Engineer: The target is a NIPSNAP family protein from Pseudomonas: MITCHVRYIIDPYQLDAFERYARAWIPVVTKMGGQHHGYFLPAEGANNVAYCLFSFSSFADYERYRQETAVDPECVRLVEDASELKFIVSYERSFLRPLLG

The starting nanobody, numbered sequentially along its chain, is: QVQLQESGGGLVQAGGSLRLSCAGSGRSASDYNMAWFRQAPGKEREFVSSILRNGSRTVYRDSVKGRFTIARDNAANAVYLQMNSLKPEDTAVYYCAAINIDRMKMYWGQGTQVTVSS

Here is the predicted structure of the unmutated complex.
Amino acid sequence: MITCHVRYIIDPYQLDAFERYARAWIPVVTKMGGQHHGYFLPAEGANNVAYCLFSFSSFADYERYRQETAVDPECVRLVEDASELKFIVSYERSFLRPLLG
Amino acid sequence: QVQLQESGGGLVQAGGSLRLSCAGSGRSASDYNMAWFRQAPGKEREFVSSILRNGSRTVYRDSVKGRFTIARDNAANAVYLQMNSLKPEDTAVYYCAAINIDRMKMYWGQGTQVTVSS
């Protein structure tokens, strides 16, 4: 089991656009064999930082997911939206071993 | 930054064929996943087909499956869309796009007109 952690720096004037983007990715991850643990949006403190966590059984499964999203029409549309509106300023992706109990 | 130029559009009768080309410059198109989109007057731009950078995966819009084929020739820095059994509903401006999913960026060509007469 491998968990992908993403830390997003987002445009605080476009939180609604980021939320629509994030909601669409949740079922995509599940469709492609992953387990989505959710998005975590600004509440208190920094108004422009969000987090995302999702897992795959292996790095091989994660790599297959990456290849599938690269050509998937829904994922390509999500990239088009992000490219046009620029609501994601930057992000950092980390891969972690889960310890869940 | 990649610059893209489409060619090969034109007027064709229903049932006919056209082959669109997308030439890259400035930066190699072989560095990108590539897609074709189309836009008819008064409609939203829509996905047609995509191809992985190494060519190993392709996806098609359901309405064009079996009629259109996307291909790439990385040595020629080009991507193609072979369109067979064309229908009036395929009439649109066709756009080539280079996709960087990690940077969430898309680069667009200028488009080429395809008109299918009945």

Analyst: Every structure here is a model, and every verdict on binding is a prediction from that model, not a measurement.

Engineer: The first replacement is S50M in CDR2, where Ser50 rests against the target's Val71 and hydrogen-bonds to its backbone. What happens?

Analyst: It is predicted to bind far worse. Methionine touches Val71 and Val76 but gives up the hydrogen bond, and the binder's Asp102 loses its salt bridge to the target's Arg93. The site probably suits a small polar residue.

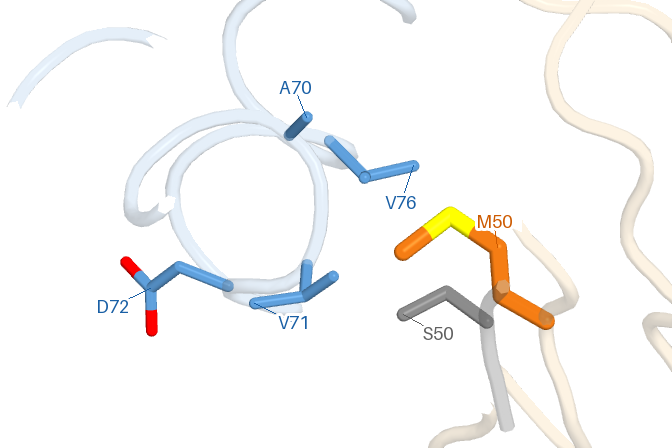
S50M beside Ala70, Val71, Asp72 and Val76, with the old side chain gray, the new one orange and target residues blue. The close-ups each come from a single predicted structure, whose polar contacts are dashed; the description keeps to bonds found in a majority of the models.

Engineer: What about N33I in CDR1? Asn33 only grazes the target's Ala70.

Analyst: That too is predicted to bind far worse, with no reliable pose. So faint a contact doesn't explain the loss; asparagine may help shape the binder's loops.

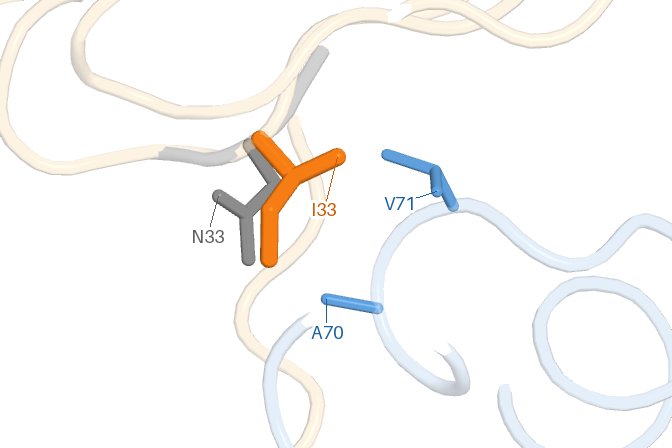
N33I near the target's Ala70 and Val71.

Engineer: Take I99A, I101F and D102Y in CDR3. Ile99 touches the target's Val76, and Ile101 its Thr69 and Val79. Asp102 forms salt bridges with Arg66 and Arg93 and a backbone hydrogen bond to Tyr91.

Analyst: The variant is predicted to bind much worse. Ala99 loses steady contact, Phe101 leans on Arg66, and Tyr102 keeps only the backbone bond. Losing the charge pairing is a plausible cause, though no replacement is isolated.

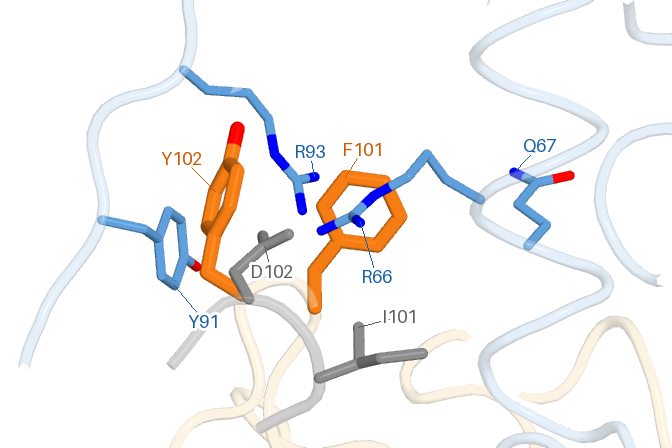
I101F and D102Y near the target's Arg66, Gln67, Tyr91 and Arg93, with the old binder laid onto the new pose.

Engineer: And L52I, I101R and R103S? Leu52 lies against the target's Gln67 and Val71, Ile101 against Thr69 and Val79, and Arg103 brushes Tyr91.

Analyst: Predicted binding is about the same, so the baseline stays. Ile52 trades Val71 for Ala70, Arg101 hydrogen-bonds to Thr69 and the Arg66 backbone, and Ser103 makes no lasting contact. The binder's Met104 slips off Ile88 and Tyr91, so gains and losses may cancel.

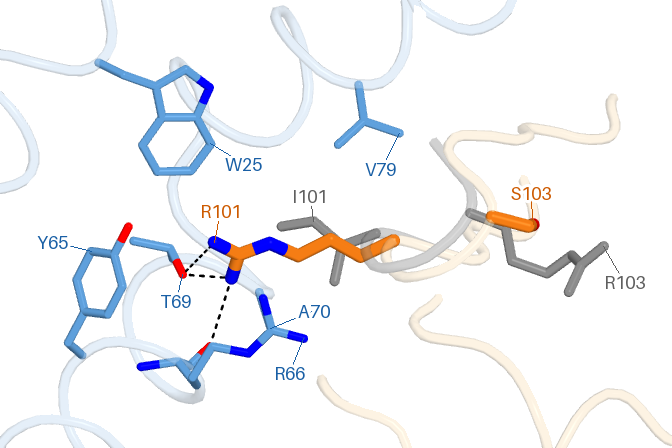
I101R and R103S, with the target's Arg66, Thr69 and Val79.

Engineer: What does I101R do alone, in place of the isoleucine touching the target's Thr69 and Val79?

Analyst: It is predicted to bind better and becomes the baseline. Arginine keeps the Val79 contact and hydrogen-bonds to Thr69 and the Arg66 backbone. Its long, polar-tipped chain apparently fits this helical patch well enough to outweigh the like charge of Arg66. L52I and R103S together seem to have masked that gain.

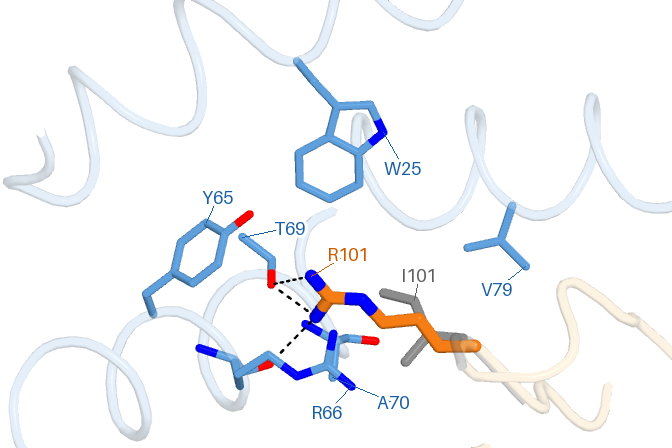
I101R among the target's Trp25, Arg66, Thr69 and Val79.

Engineer: Consider S50L with V59I. Ser50 bonds to the target's Val71 backbone, and Val59 in CDR2 covers Val71 and Pro73.

Analyst: This pair is predicted to bind far worse. Ile59 keeps valine's contacts, while Leu50 only skims the target and lacks the hydrogen bond. The echo of S50M makes position 50 the likelier cause.

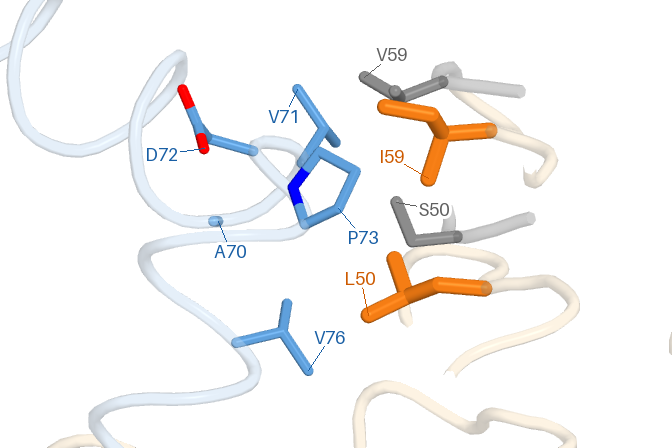
S50L and V59I near the target's Val71, Pro73 and Val76.

Engineer: How about R57I with K105E? Arg57 in CDR2 hydrogen-bonds to the target's Gln67 and forms a salt bridge with Glu68. Lys105 in CDR3 lightly touches Val79, Ser83 and Lys86.

Analyst: The variant is predicted to bind better, and both replacements carry forward. Ile57 lies across Gln67, Glu68 and Val71, while Glu105 remains peripheral. Nonpolar cover for Val71 may help, as may removing a positive charge near Lys86, but I can't separate the two.

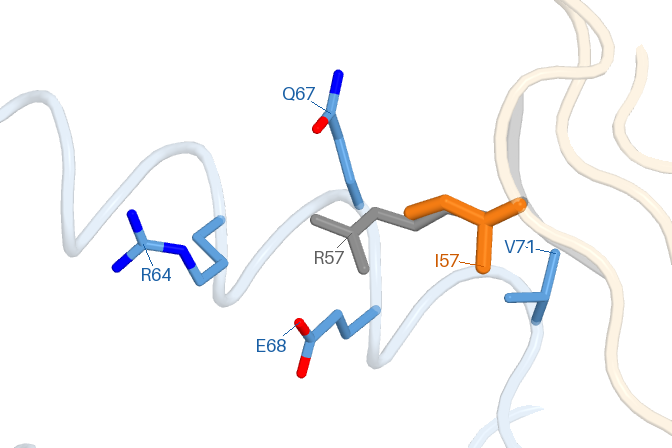
R57I beside the target's Gln67, Glu68 and Val71.

Engineer: Next are S50I, L52Q and M106S. Ser50 bonds to the target's Val71, and Leu52 touches Gln67 and Val71. Met106 in CDR3 meets Val76 and Glu80, with a backbone bond to Ser83.

Analyst: It is predicted to bind much worse, and no dependable pose emerges. Losing serine's hydroxyl could matter, as could turning two hydrophobic side chains polar.

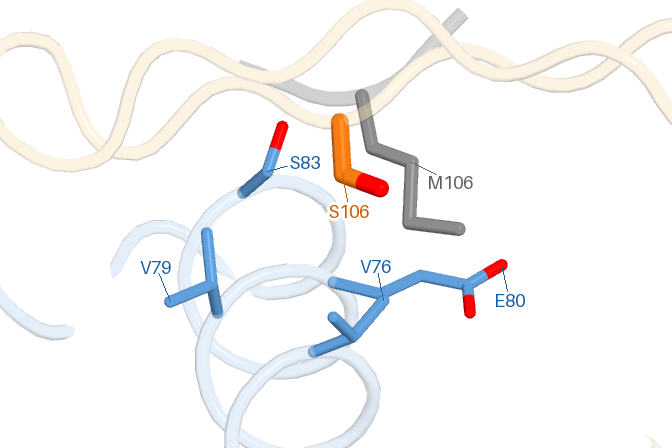
M106S near the target's Val76, Val79, Glu80 and Ser83.

Engineer: What of L52P, I57M and M104I? Leu52 and Ile57 both touch the target's Gln67 and Val71, and Ile57 also Glu68. Met104 in CDR3 meets Ile88 and Tyr91, with a backbone bond to Ser83.

Analyst: They are predicted to bind far worse together. Ile104 keeps its partners and adds Ala82, but Pro52 and Met57 both leave Gln67. Proline may also distort CDR2, so I suspect that loop.

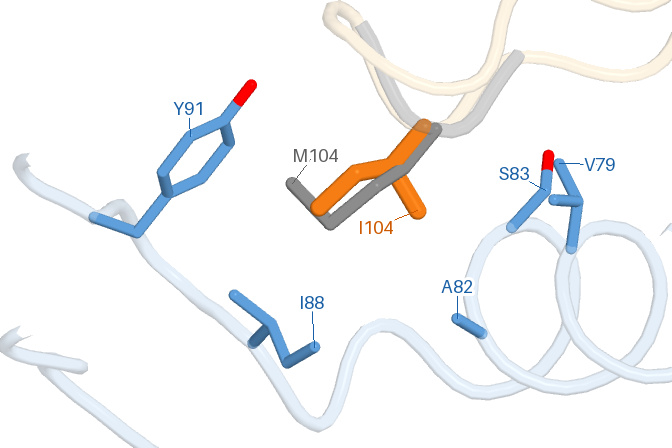
M104I beside the target's Ala82, Ser83, Ile88 and Tyr91.

Engineer: And N54D, where Asn54 in CDR2 has no stable target contact?

Analyst: Predicted binding is essentially unchanged, and the baseline stands. Aspartate also stays clear, so its charge presumably has nothing to act on.

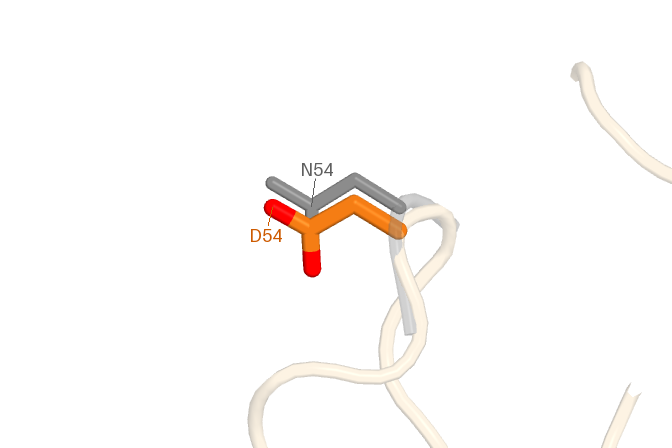
N54D, with no target residue close enough to draw.

Engineer: In this baseline, Arg103 has no steady partner either. What does R103E do?

Analyst: It is predicted to bind about equally and isn't adopted. Glu103 stays off the target. The binder's Glu105 gains a salt bridge to Lys86 and a hydrogen bond to Ser83, while Met104 loses its own bond to Ser83, perhaps an even trade.

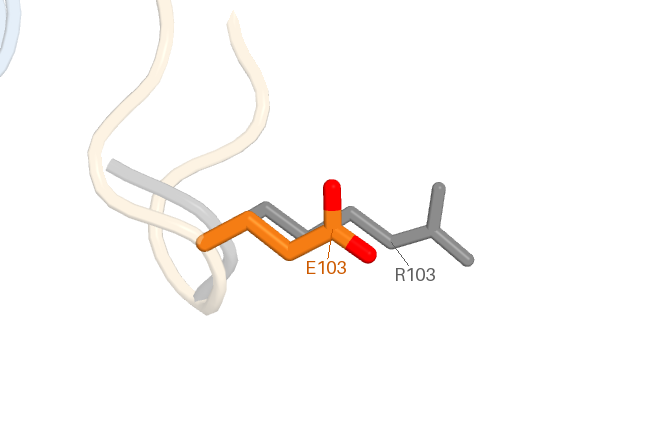
R103E, with no target residue near enough to show.

Engineer: Now take I57S with R101Y. Ile57 spans the target's Gln67, Glu68 and Val71. Arg101 currently touches Trp25, Arg66 and Val79 and hydrogen-bonds to Tyr65 and Thr69.

Analyst: This variant is predicted to bind far worse. Ser57 scarcely reaches Val71, and Tyr101 rests on Thr69, Ala70 and Val79 without hydrogen bonds. Either the lost bulk or the lost bonds could be responsible.

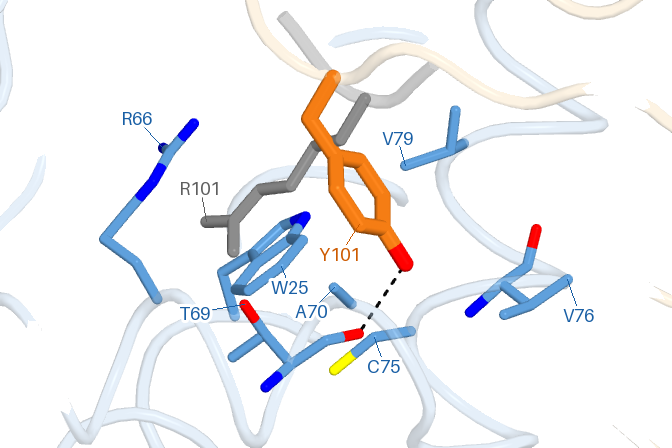
R101Y near the target's Trp25, Arg66, Thr69, Ala70 and Val79.

Engineer: What about I51T in CDR2? Ile51 just brushes the target's Val71.

Analyst: It is predicted to bind worse. Threonine brushes Val71 too, but the binder's Ile99 loses Val79 and its Met106 loses Val76. The effect looks indirect, with isoleucine perhaps supporting the fold beneath the interface.

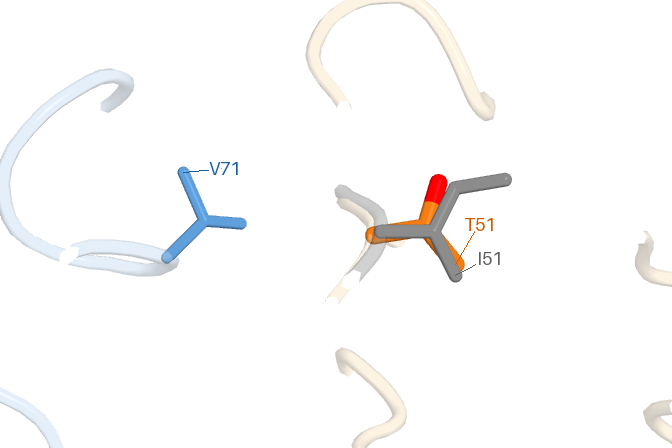
I51T beside the target's Val71.

Engineer: Consider N100F, R103E and M104L in CDR3. Asn100 grazes the target's Val79, and Arg103 has no partner. Met104 touches Ile88 and Tyr91, with its backbone bonded to Ser83.

Analyst: The variant is predicted to bind better and becomes the baseline, with all three replacements. Leu104 loses the Ser83 bond but nestles against Ala82, Ile88 and Tyr91, a largely nonpolar patch that plausibly suits it. Phe100 still only grazes Val79, and Glu103 stays clear. R103E alone made no difference, which points to the other two or the combination.

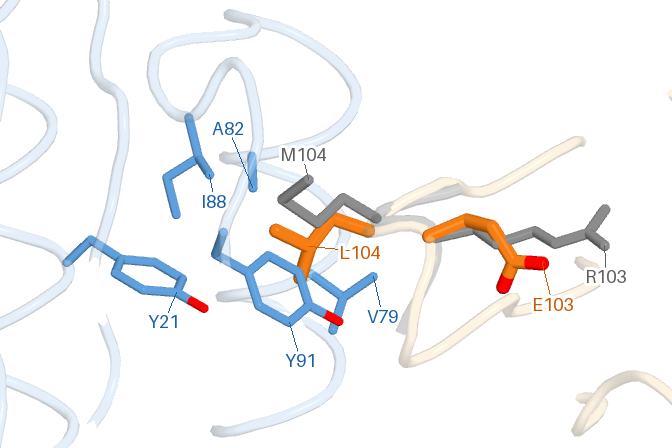
M104L and R103E, with the target's Tyr21, Ala82, Ile88 and Tyr91.

Engineer: How do I57L and R101V fare? Ile57 covers the target's Gln67, Glu68 and Val71, while Arg101 now bonds to Thr69 and the Arg66 backbone.

Analyst: Predicted binding holds about level, so the baseline remains. Leu57 keeps Glu68 and Val71, and Val101 touches Ala70. Arginine is evidently dispensable here, perhaps because losing its bonds also relieves repulsion from Arg66.

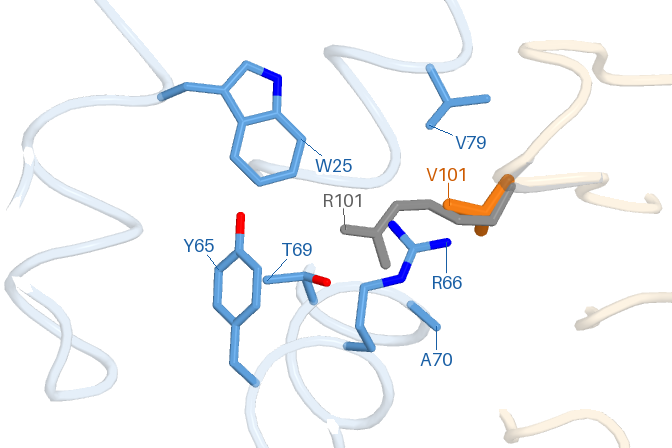
R101V near the target's Arg66, Thr69, Ala70 and Val79.

Engineer: And V59F, replacing the valine against the target's Val71 and Pro73?

Analyst: It is predicted to bind about as well and isn't kept. The ring retains both contacts and adds Asp72, while the binder's Ile99 loses Val79. There seems to be room for bulk but no reward.

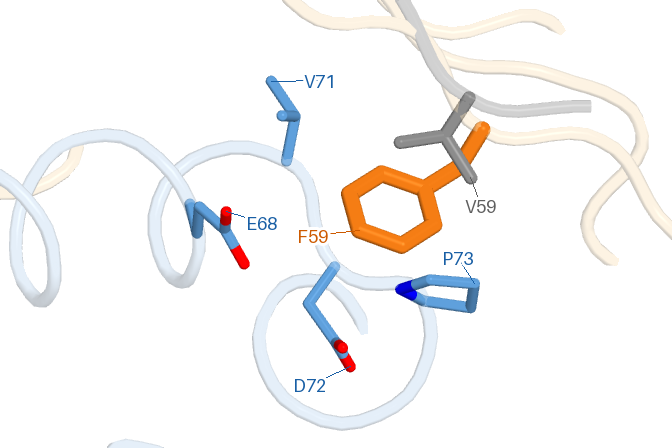
V59F beside the target's Val71, Asp72 and Pro73.

Engineer: What about S50Y, I99L and R101G? Ser50 bonds to the target's Val71, Ile99 touches Val76 and Val79, and Arg101 bonds to Arg66 and Thr69.

Analyst: That is predicted to bind far worse, without a trustworthy pose. Enlarging Ser50 is again suspect, though glycine could also loosen CDR3, and leucine's effect is unknown.

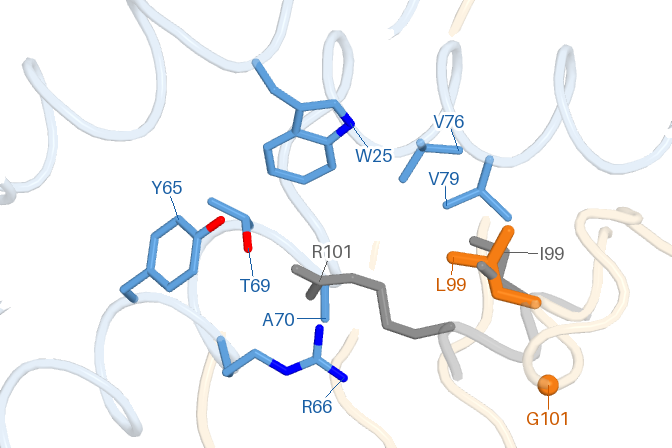
R101G and I99L near the target's Arg66, Thr69, Val76 and Val79, with the variant laid onto the earlier design's pose.

Engineer: Take L52M with R101Y. Leu52 meets the target's Gln67 and Val71, and Arg101 bonds to Arg66 and Thr69.

Analyst: Predicted binding is comparable, leaving the baseline in place. Met52 keeps leucine's contacts. Tyr101 spreads over Trp25, Arg66, Ala70 and Val79 and hydrogen-bonds to Thr69. That tolerance suggests I57S drove the earlier loss with tyrosine, although the baselines differ.

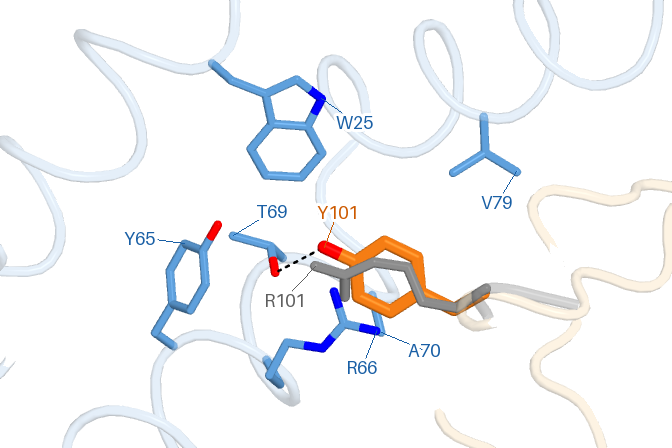
R101Y among the target's Trp25, Arg66, Thr69, Ala70 and Val79.

Engineer: And V59F with F100M? Val59 touches the target's Val71 and Pro73, and Phe100 skims Val79.

Analyst: It is predicted to bind much the same and isn't adopted. Phe59 again adds Asp72, and Met100 has no steady contact. Since V59F alone was neutral, the ring at 100 seems unnecessary.

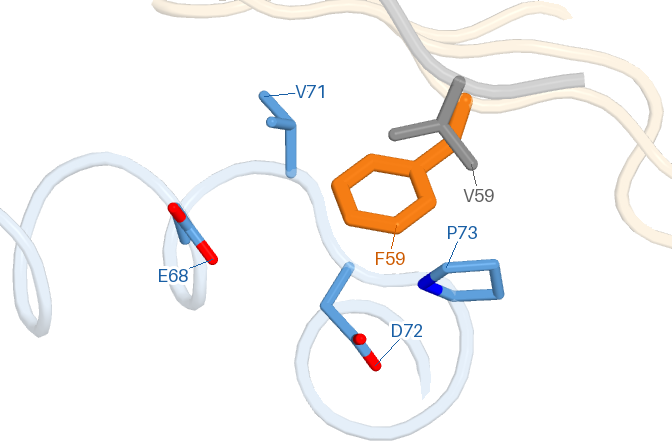
V59F with the target's Glu68, Val71, Asp72 and Pro73.

Engineer: Which design is best overall?

Analyst: The one carrying R57I, N100F, I101R, R103E, M104L and K105E. It is predicted to bind far better than the start, with a confidently modelled interface: QVQLQESGGGLVQAGGSLRLSCAGSGRSASDYNMAWFRQAPGKEREFVSSILRNGSITVYRDSVKGRFTIARDNAANAVYLQMNSLKPEDTAVYYCAAIFRDELEMYWGQGTQVTVSS

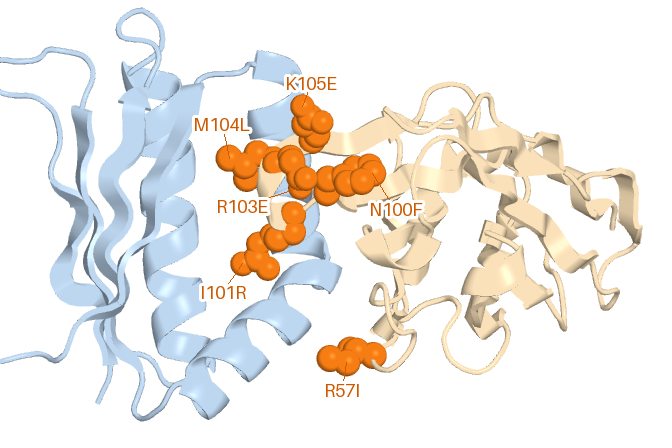
The final complex, with the target pale blue, the binder pale orange and side chains that differ from the start as orange spheres.

Engineer: So what does this target want from a binder?

Analyst: The predictions favor hydrophobic cover for its helical face, with a few well-placed polar bonds. Around the target's Val71, that means a small hydrogen-bonding serine at binder position 50 and nonpolar side chains at 52, 57 and 59.

In CDR3, they favor Ile99 against the target's Val76 and Val79, Leu104 against Ala82, Ile88 and Tyr91, and Met106 against Val76 and Glu80. Asp102 supplies a negative charge for Arg66 and Arg93. Arginine improves on isoleucine at 101, though valine and tyrosine are tolerated in some combinations. From the unchanged framework, Phe37 meets the target's Val76, Phe47 meets Pro73, and Arg45 and Trp108 meet Glu80.

They argue against enlarging Ser50 and against N33I or I51T, even though those last two positions hardly touch the target. Proline at 52, serine at 57 and removing the charge at 102 also look risky, but appear only in combinations. Positions 54 and 103 accept a negative charge with little predicted effect.